# Design review: a minibinder against a Cucumis cystatin domain-containing protein

The site on this cystatin domain-containing protein from Cucumis poses a mixed chemical problem. Valines, a leucine, an alanine and a glycine form a nonpolar surface of strand and loop, while a tryptophan sits among lysine, arginine and glutamate. A binder must cover nonpolar atoms while leaving charged groups either hydrated or suitably paired.

Target sequence: MSSHVTLGAYGPCENSDGEHAKEVAQWAVTEYNIKHRHERPYLYLLSVLKCESQVVAGTNWRLGLKCKDENNIEVNCEAVVWEKRWENFRELTSFIVFYPSSG

Starting minibinder, 80 residues: SDEERLERINQTMAQIHINGEKKFEEAKAKGDKRKKRLVKKFMRLWERIVKAMKGKSVRVKHRLLKYLLRHERRLLRKLQ

Computed backbone of the complex, before any changes:
């Protein structure tokens, strides 16, 4: 359940946000790894496939990621991060890993 | 219509947020602690105003926006 106010819909990230979005993506993967280090394979960020943002009380980033796990399996992920830059605040609100189908 | 007014209010609030974050990052990159603190205080006000608008009429939201815009103008003068 989101705790922030929405001022607009998700839309594509601005081009000027490209380097910052990569930083947010890396932070999200690191946070995921810390949170799940005893339960799931470690992930390495390979690239940002999609960047969307939404103005709330801050910014919601919705990032499509390509990652590689420690078993060298490529996986797609979706991360949602709530950020308030003026507070140096980030919260990983969702992280979903899409493993390839077996077979 | 009230829908059009609400959309304009939301768009203006979002733009104020975007502009404020840019000013904060600019001050941070330059190591300008005074400007960084000024923008941080303003962004905290912006956040309080966004939360105060929740569930309010378009008329009340517009009053809150006007209050915030006055403070944005003061901030911009201080950053010069």
């Amino acid at each position: 359940m989101s705790s922030h106010v929405t001022l607009g819909a998700y839309g594509p990230c601005e081009n000027s946000d490209g380097e910052h979005a990569k930083e947010v993506a890396q932070w999200a993967v690191t946070e995921y790894n810390i949170k799940h280090r005893h339960e799931r394979p470690y992930l390495y960020l390979l690239s940002v496939l999609k960047c969307e943002s939404q103005v709330v009380a801050g910014t919601n980033w919705r990032l499509g990621l390509k990652c590689k796990d420690e078993n060298n399996i490529e996986v797609n992920c979706e991360a949602v991060v709530w950020e308030k830059r003026w507070e140096n605040f980030r919260e990983l609100t969702s992280f979903i890993v899409f493993y390839p189908s077996s077979g | 219509s009230d829908e059009e007014r609400l959309e304009r209010i939301n768009q203006t609030m979002a733009q104020i947020h975007i502009n404020g974050e840019k000013k904060f990052e600019e001050a941070k990159a330059k190591g300008d602690k005074r400007k960084k603190r000024l923008v941080k205080k303003f962004m905290r006000l912006w956040e309080r105003i966004v939360k105060a608008m929740k569930g309010k009429s378009v008329r009340v939201k517009h009053r809150l926006l006007k209050y915030l815009l006055r403070h944005e103008r003061r901030l911009l003068r201080k950053l010069q």

All structures and changes in binding described here come from computation, not from experiment. Each mutant is built on and compared with the template, meaning the best design so far.

## Helix 2 and the nonpolar patch

W46Y alters a helix 2 tryptophan that rests against target L7, V55, A57 and W86. The mutant is predicted to bind more weakly. No reliable bound arrangement emerges, but the smaller, more polar tyrosine plausibly spans this patch less well than an indole.

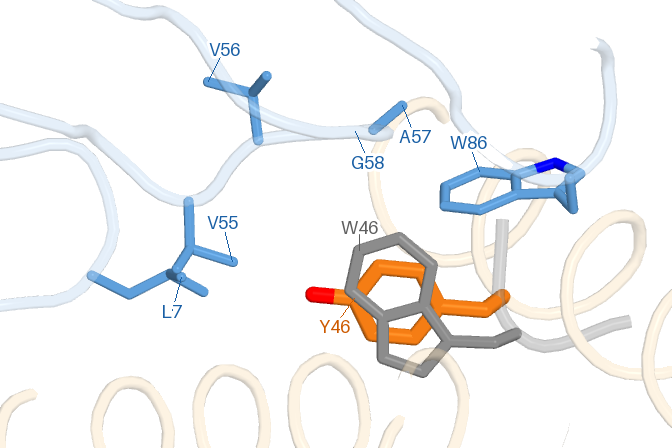
W46Y, with the old side chain in gray, the new one in orange, and target residues including L7, V55, A57 and W86 in blue. Dashes in these pictures mark polar contacts in a single prediction; some don't hold up in repeat predictions, and the text doesn't count them.

## Helix 1 opposite target R85

Binder E21, on helix 1, lies against target R85 and W86 and forms a salt bridge with the arginine. With E21M, predicted binding is reduced. The placement of the mutant is uncertain; methionine offers similar reach without a charge, so losing the ion pair is a possible cause.

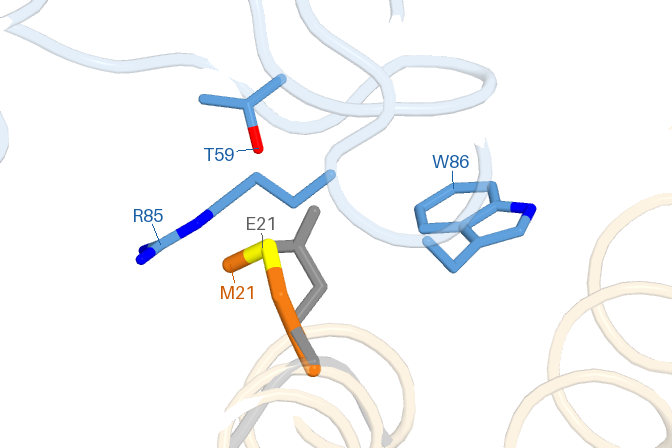
E21M beside target T59, R85 and W86.

E21G removes the side chain that meets target R85 and W86 altogether. The modelled interaction gets much weaker, and there is no dependable complex to inspect. Glycine probably adds lost packing and a less stable helix to the loss of charge.

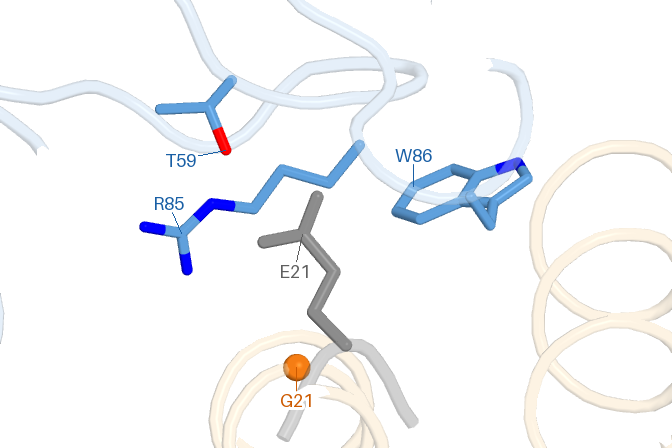
E21G with target T59, R85 and W86.

E21W offers the same target pair a large indole in place of the glutamate. The predicted effect is strongly negative. Tryptophan can stack on arginine, but no well-defined complex forms in the model, perhaps because the ring fits poorly here.

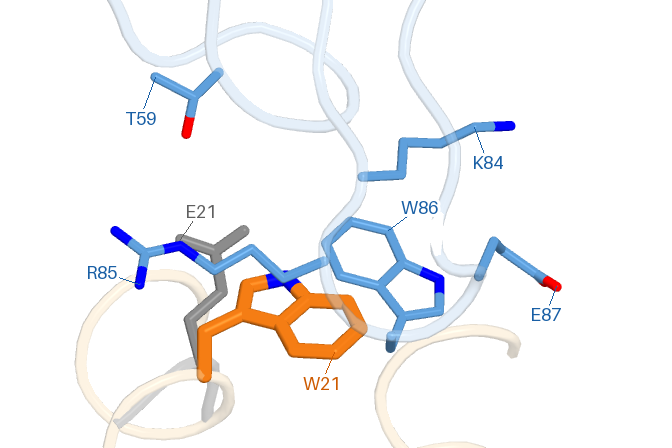
E21W, overlaid on the template's pose, near target K84, R85, W86 and E87.

E21F trades the glutamate and its bridge to target R85 for a phenyl ring. Predicted binding is greatly reduced, again without a trustworthy structure. Together, these mutations suggest that nonpolar bulk cannot stand in for the acid, and the template keeps E21.

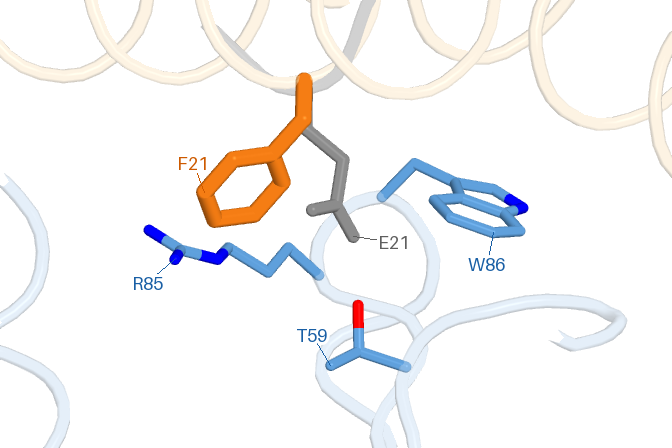
E21F, superimposed on the template's pose, with target T59, R85 and W86.

## Around target W86 and L7

K40H changes a helix 2 lysine that only grazes target W86 and E87. The modelled interaction gets weaker. The new contacts cannot be read with confidence and the old ones explain little, though a long, positive side chain may suit the neighbourhood of target E87.

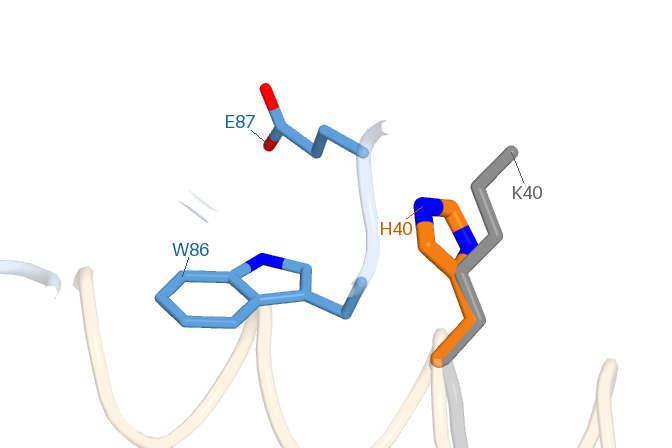
K40H next to target W86 and E87.

On helix 1, M13I replaces a methionine that leans on target L7. The predicted effect is negative. Isoleucine still meets that leucine, and binder V50 and K54 gain contacts with target L7 and V5 respectively, so the contacts do not account for the loss. A β-branched residue may be less comfortable in this helix.

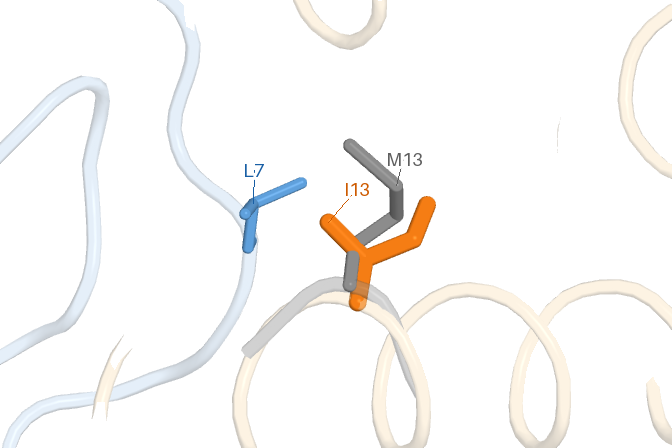
M13I against target L7.

F24V puts valine in place of a helix 1 ring that contacts target W86. This mutant is predicted to bind far more weakly. Its position on the target is unresolved, but valine is probably too short to cover the tryptophan. The starting design remains the template.

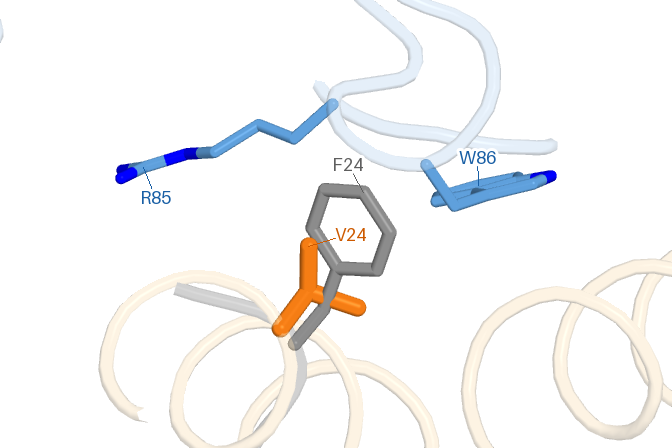
F24V, laid onto the template's pose, beside target R85 and W86.

## Helix 1 near target V55

I18N introduces a small amide at a helix 1 position that has no consistent contact with the target. Predicted binding is improved, and this mutant becomes the template. The asparagine merely brushes target V55, too little to explain the gain; a polar residue may simply suit the edge of the interface.

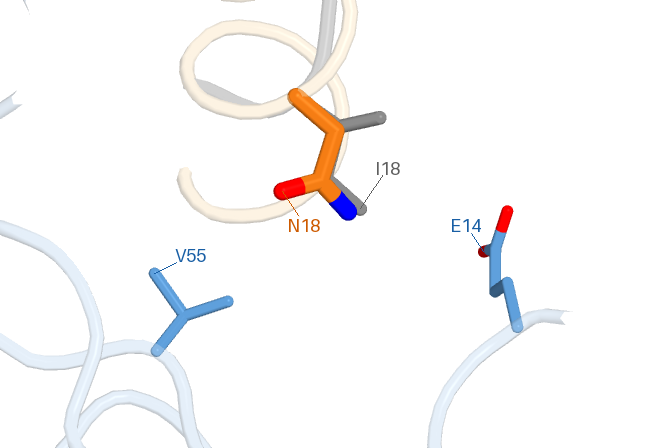
I18N with target E14 and V55.

H17F changes the neighbouring histidine, which nestles against target V55, G58 and W86. The mutant is predicted to bind more tightly, making H17F/I18N the template. Phenylalanine touches the same residues, and its nonpolar ring probably matches them better than an imidazole does.

The surroundings shift too. The salt bridge to target R85 passes from binder E21 to E25, and binder K40 and R44 settle against target W86 and E87 respectively. Binder E21 loses its contact with target W86, as does binder F24 with target R85.

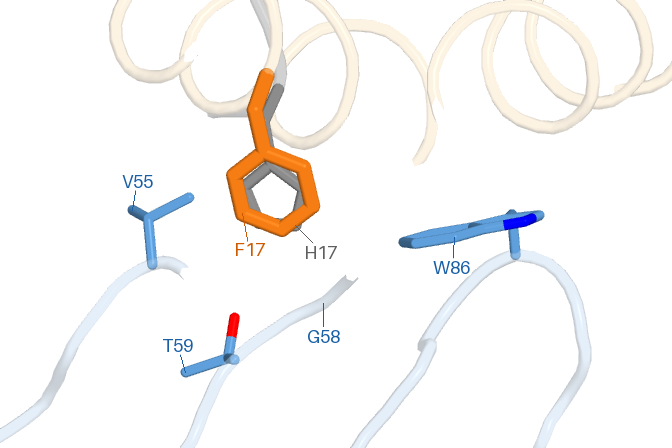
H17F among target V55, G58, T59 and W86.

## The charged rim at target K84, R85 and E87

R44E reverses the charge of a helix 2 arginine that lies along target E87 and forms a salt bridge with it. Predicted binding is reduced. The glutamate makes only glancing contact with target W86, while binder K40 exchanges packing on that tryptophan for a hydrogen bond to its backbone. The broken ion pair is the likely cost.

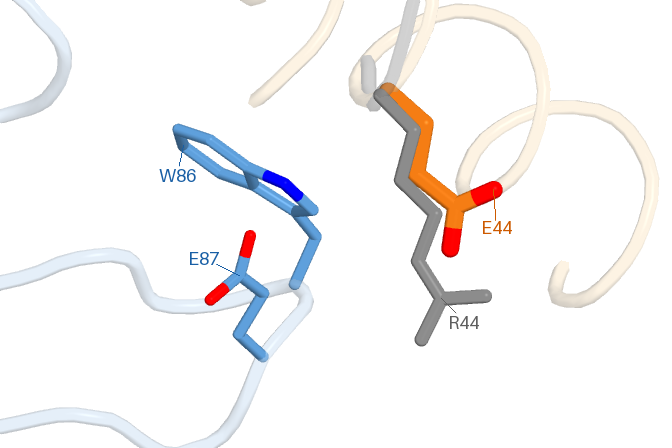
R44E near target W86 and E87.

Binder E47, also on helix 2, pairs with the charge of target K84 and touches W86, although it sits close to the negatively charged target E87. With E47A, the modelled interaction gets much weaker. Alanine hardly reaches the tryptophan and cannot pair with the lysine, which suggests that these contacts outweigh any repulsion between the acids.

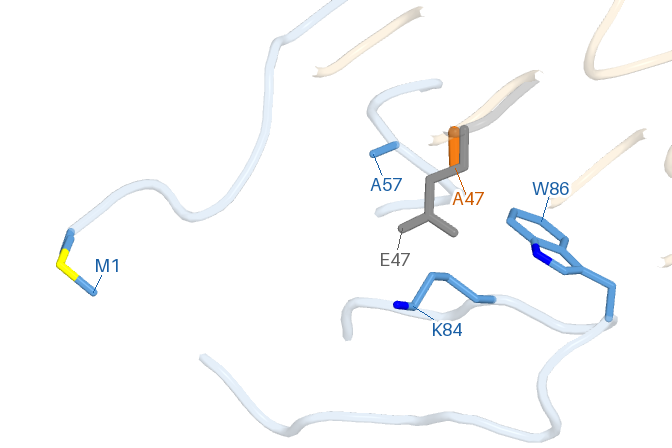
E47A with target A57, K84 and W86.

R44A trims the arginine paired with target E87 to a methyl group. The predicted effect is negative, and only a faint contact with target W86 remains at this position. Since neutral and acidic replacements both fall short, the missing arginine is a better explanation than repulsion alone.

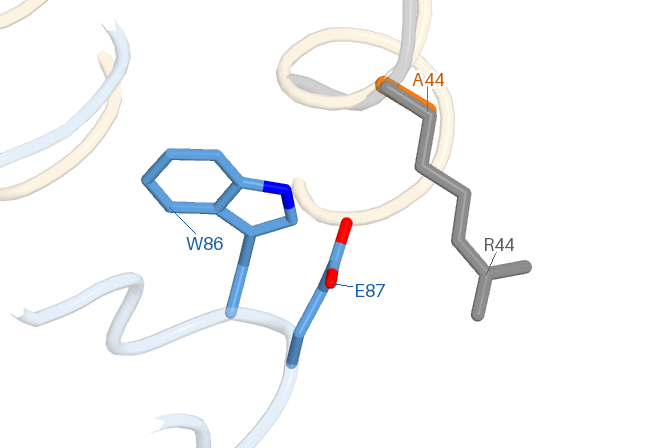
R44A beside target W86 and E87.

Back on helix 1, E21R reverses a glutamate that, in this template, rests on target R85 without a salt bridge. The mutant is predicted to bind much more weakly. The new arginine pairs with target D17 but lies near target R85. Binder K22 gains a bridge to target E14, binder E25 comes close to the like-charged target D17, and binder E47 loses its packing on target W86. Repulsion and disturbed packing appear to outweigh the new ion pairs.

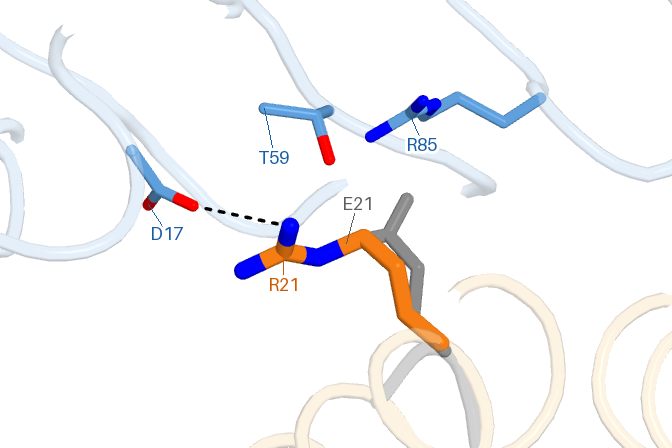
E21R with target D17, T59 and R85.

K40V places a short, branched residue where the template's lysine lies against target W86. The modelled interaction weakens. Valine scarcely meets the tryptophan, and binder R44 loses both its packing and its bridge with target E87. At target R85, binder E21 regains its bridge and F24 its contact, while E25 stops packing there. Given the histidine result, lysine's length and charge may help organize this edge.

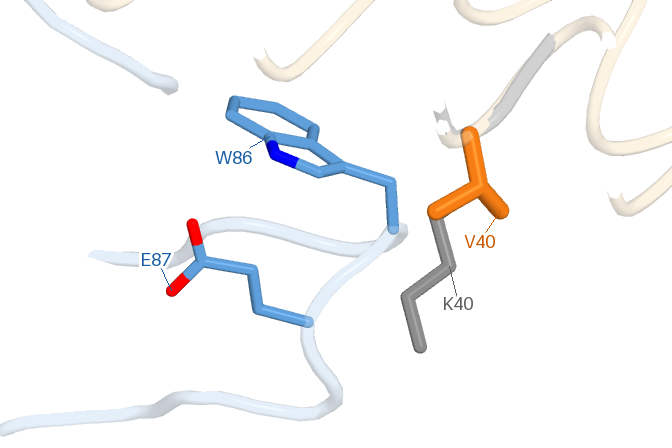
K40V next to target W86 and E87.

E47Y substitutes an aromatic ring for the glutamate that bridges to target K84 and contacts W86. Predicted binding is sharply reduced. Tyrosine fits against target A57, K84 and W86 but supplies no negative charge. That both a small and a large neutral residue fare so poorly points to the salt bridge as the important feature.

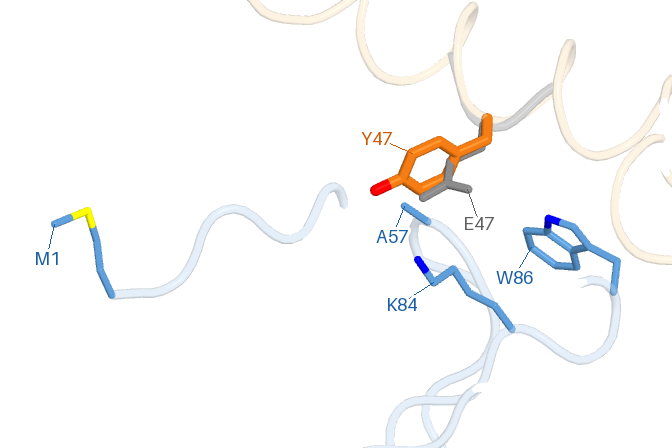
E47Y among target A57, K84 and W86.

## The interface as a whole

The best design is H17F/I18N, which is predicted to bind far more tightly than the start and has a confidently modelled interface.

Final sequence: SDEERLERINQTMAQIFNNGEKKFEEAKAKGDKRKKRLVKKFMRLWERIVKAMKGKSVRVKHRLLKYLLRHERRLLRKLQ

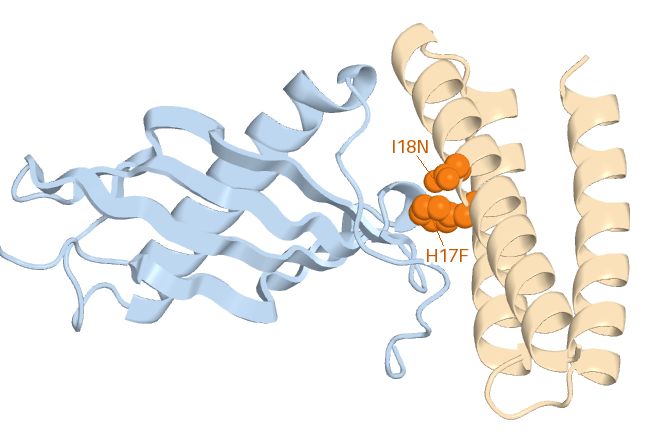
The final complex, with the target in pale blue, the binder in pale orange and the H17F/I18N side chains as orange spheres.

The predictions favor an aromatic centre on the binder: F17 against target V55, G58 and W86, W46 across target L7, V55 and A57, and F24 on target W86. Methionine is preferred to isoleucine at binder position 13, and asparagine to isoleucine at the peripheral position 18. Binder N10, A14, M43, V50 and K54 contact target L7, V55, W86, V5 and S3 respectively, but their preferences are untested.

Around that centre, the predictions favor complementary charges: binder E47 for target K84, binder R44 for target E87, and binder E21 beside target R85, where the untested E25 supplies the final salt bridge. Lysine is the preferred residue of those tried at binder position 40, alongside target W86. The predictions argue against shrinking the binder's aromatics at 24 and 46, removing its arginine at 44, and giving up its acids at 21 and 47, even when the replacement makes new contacts.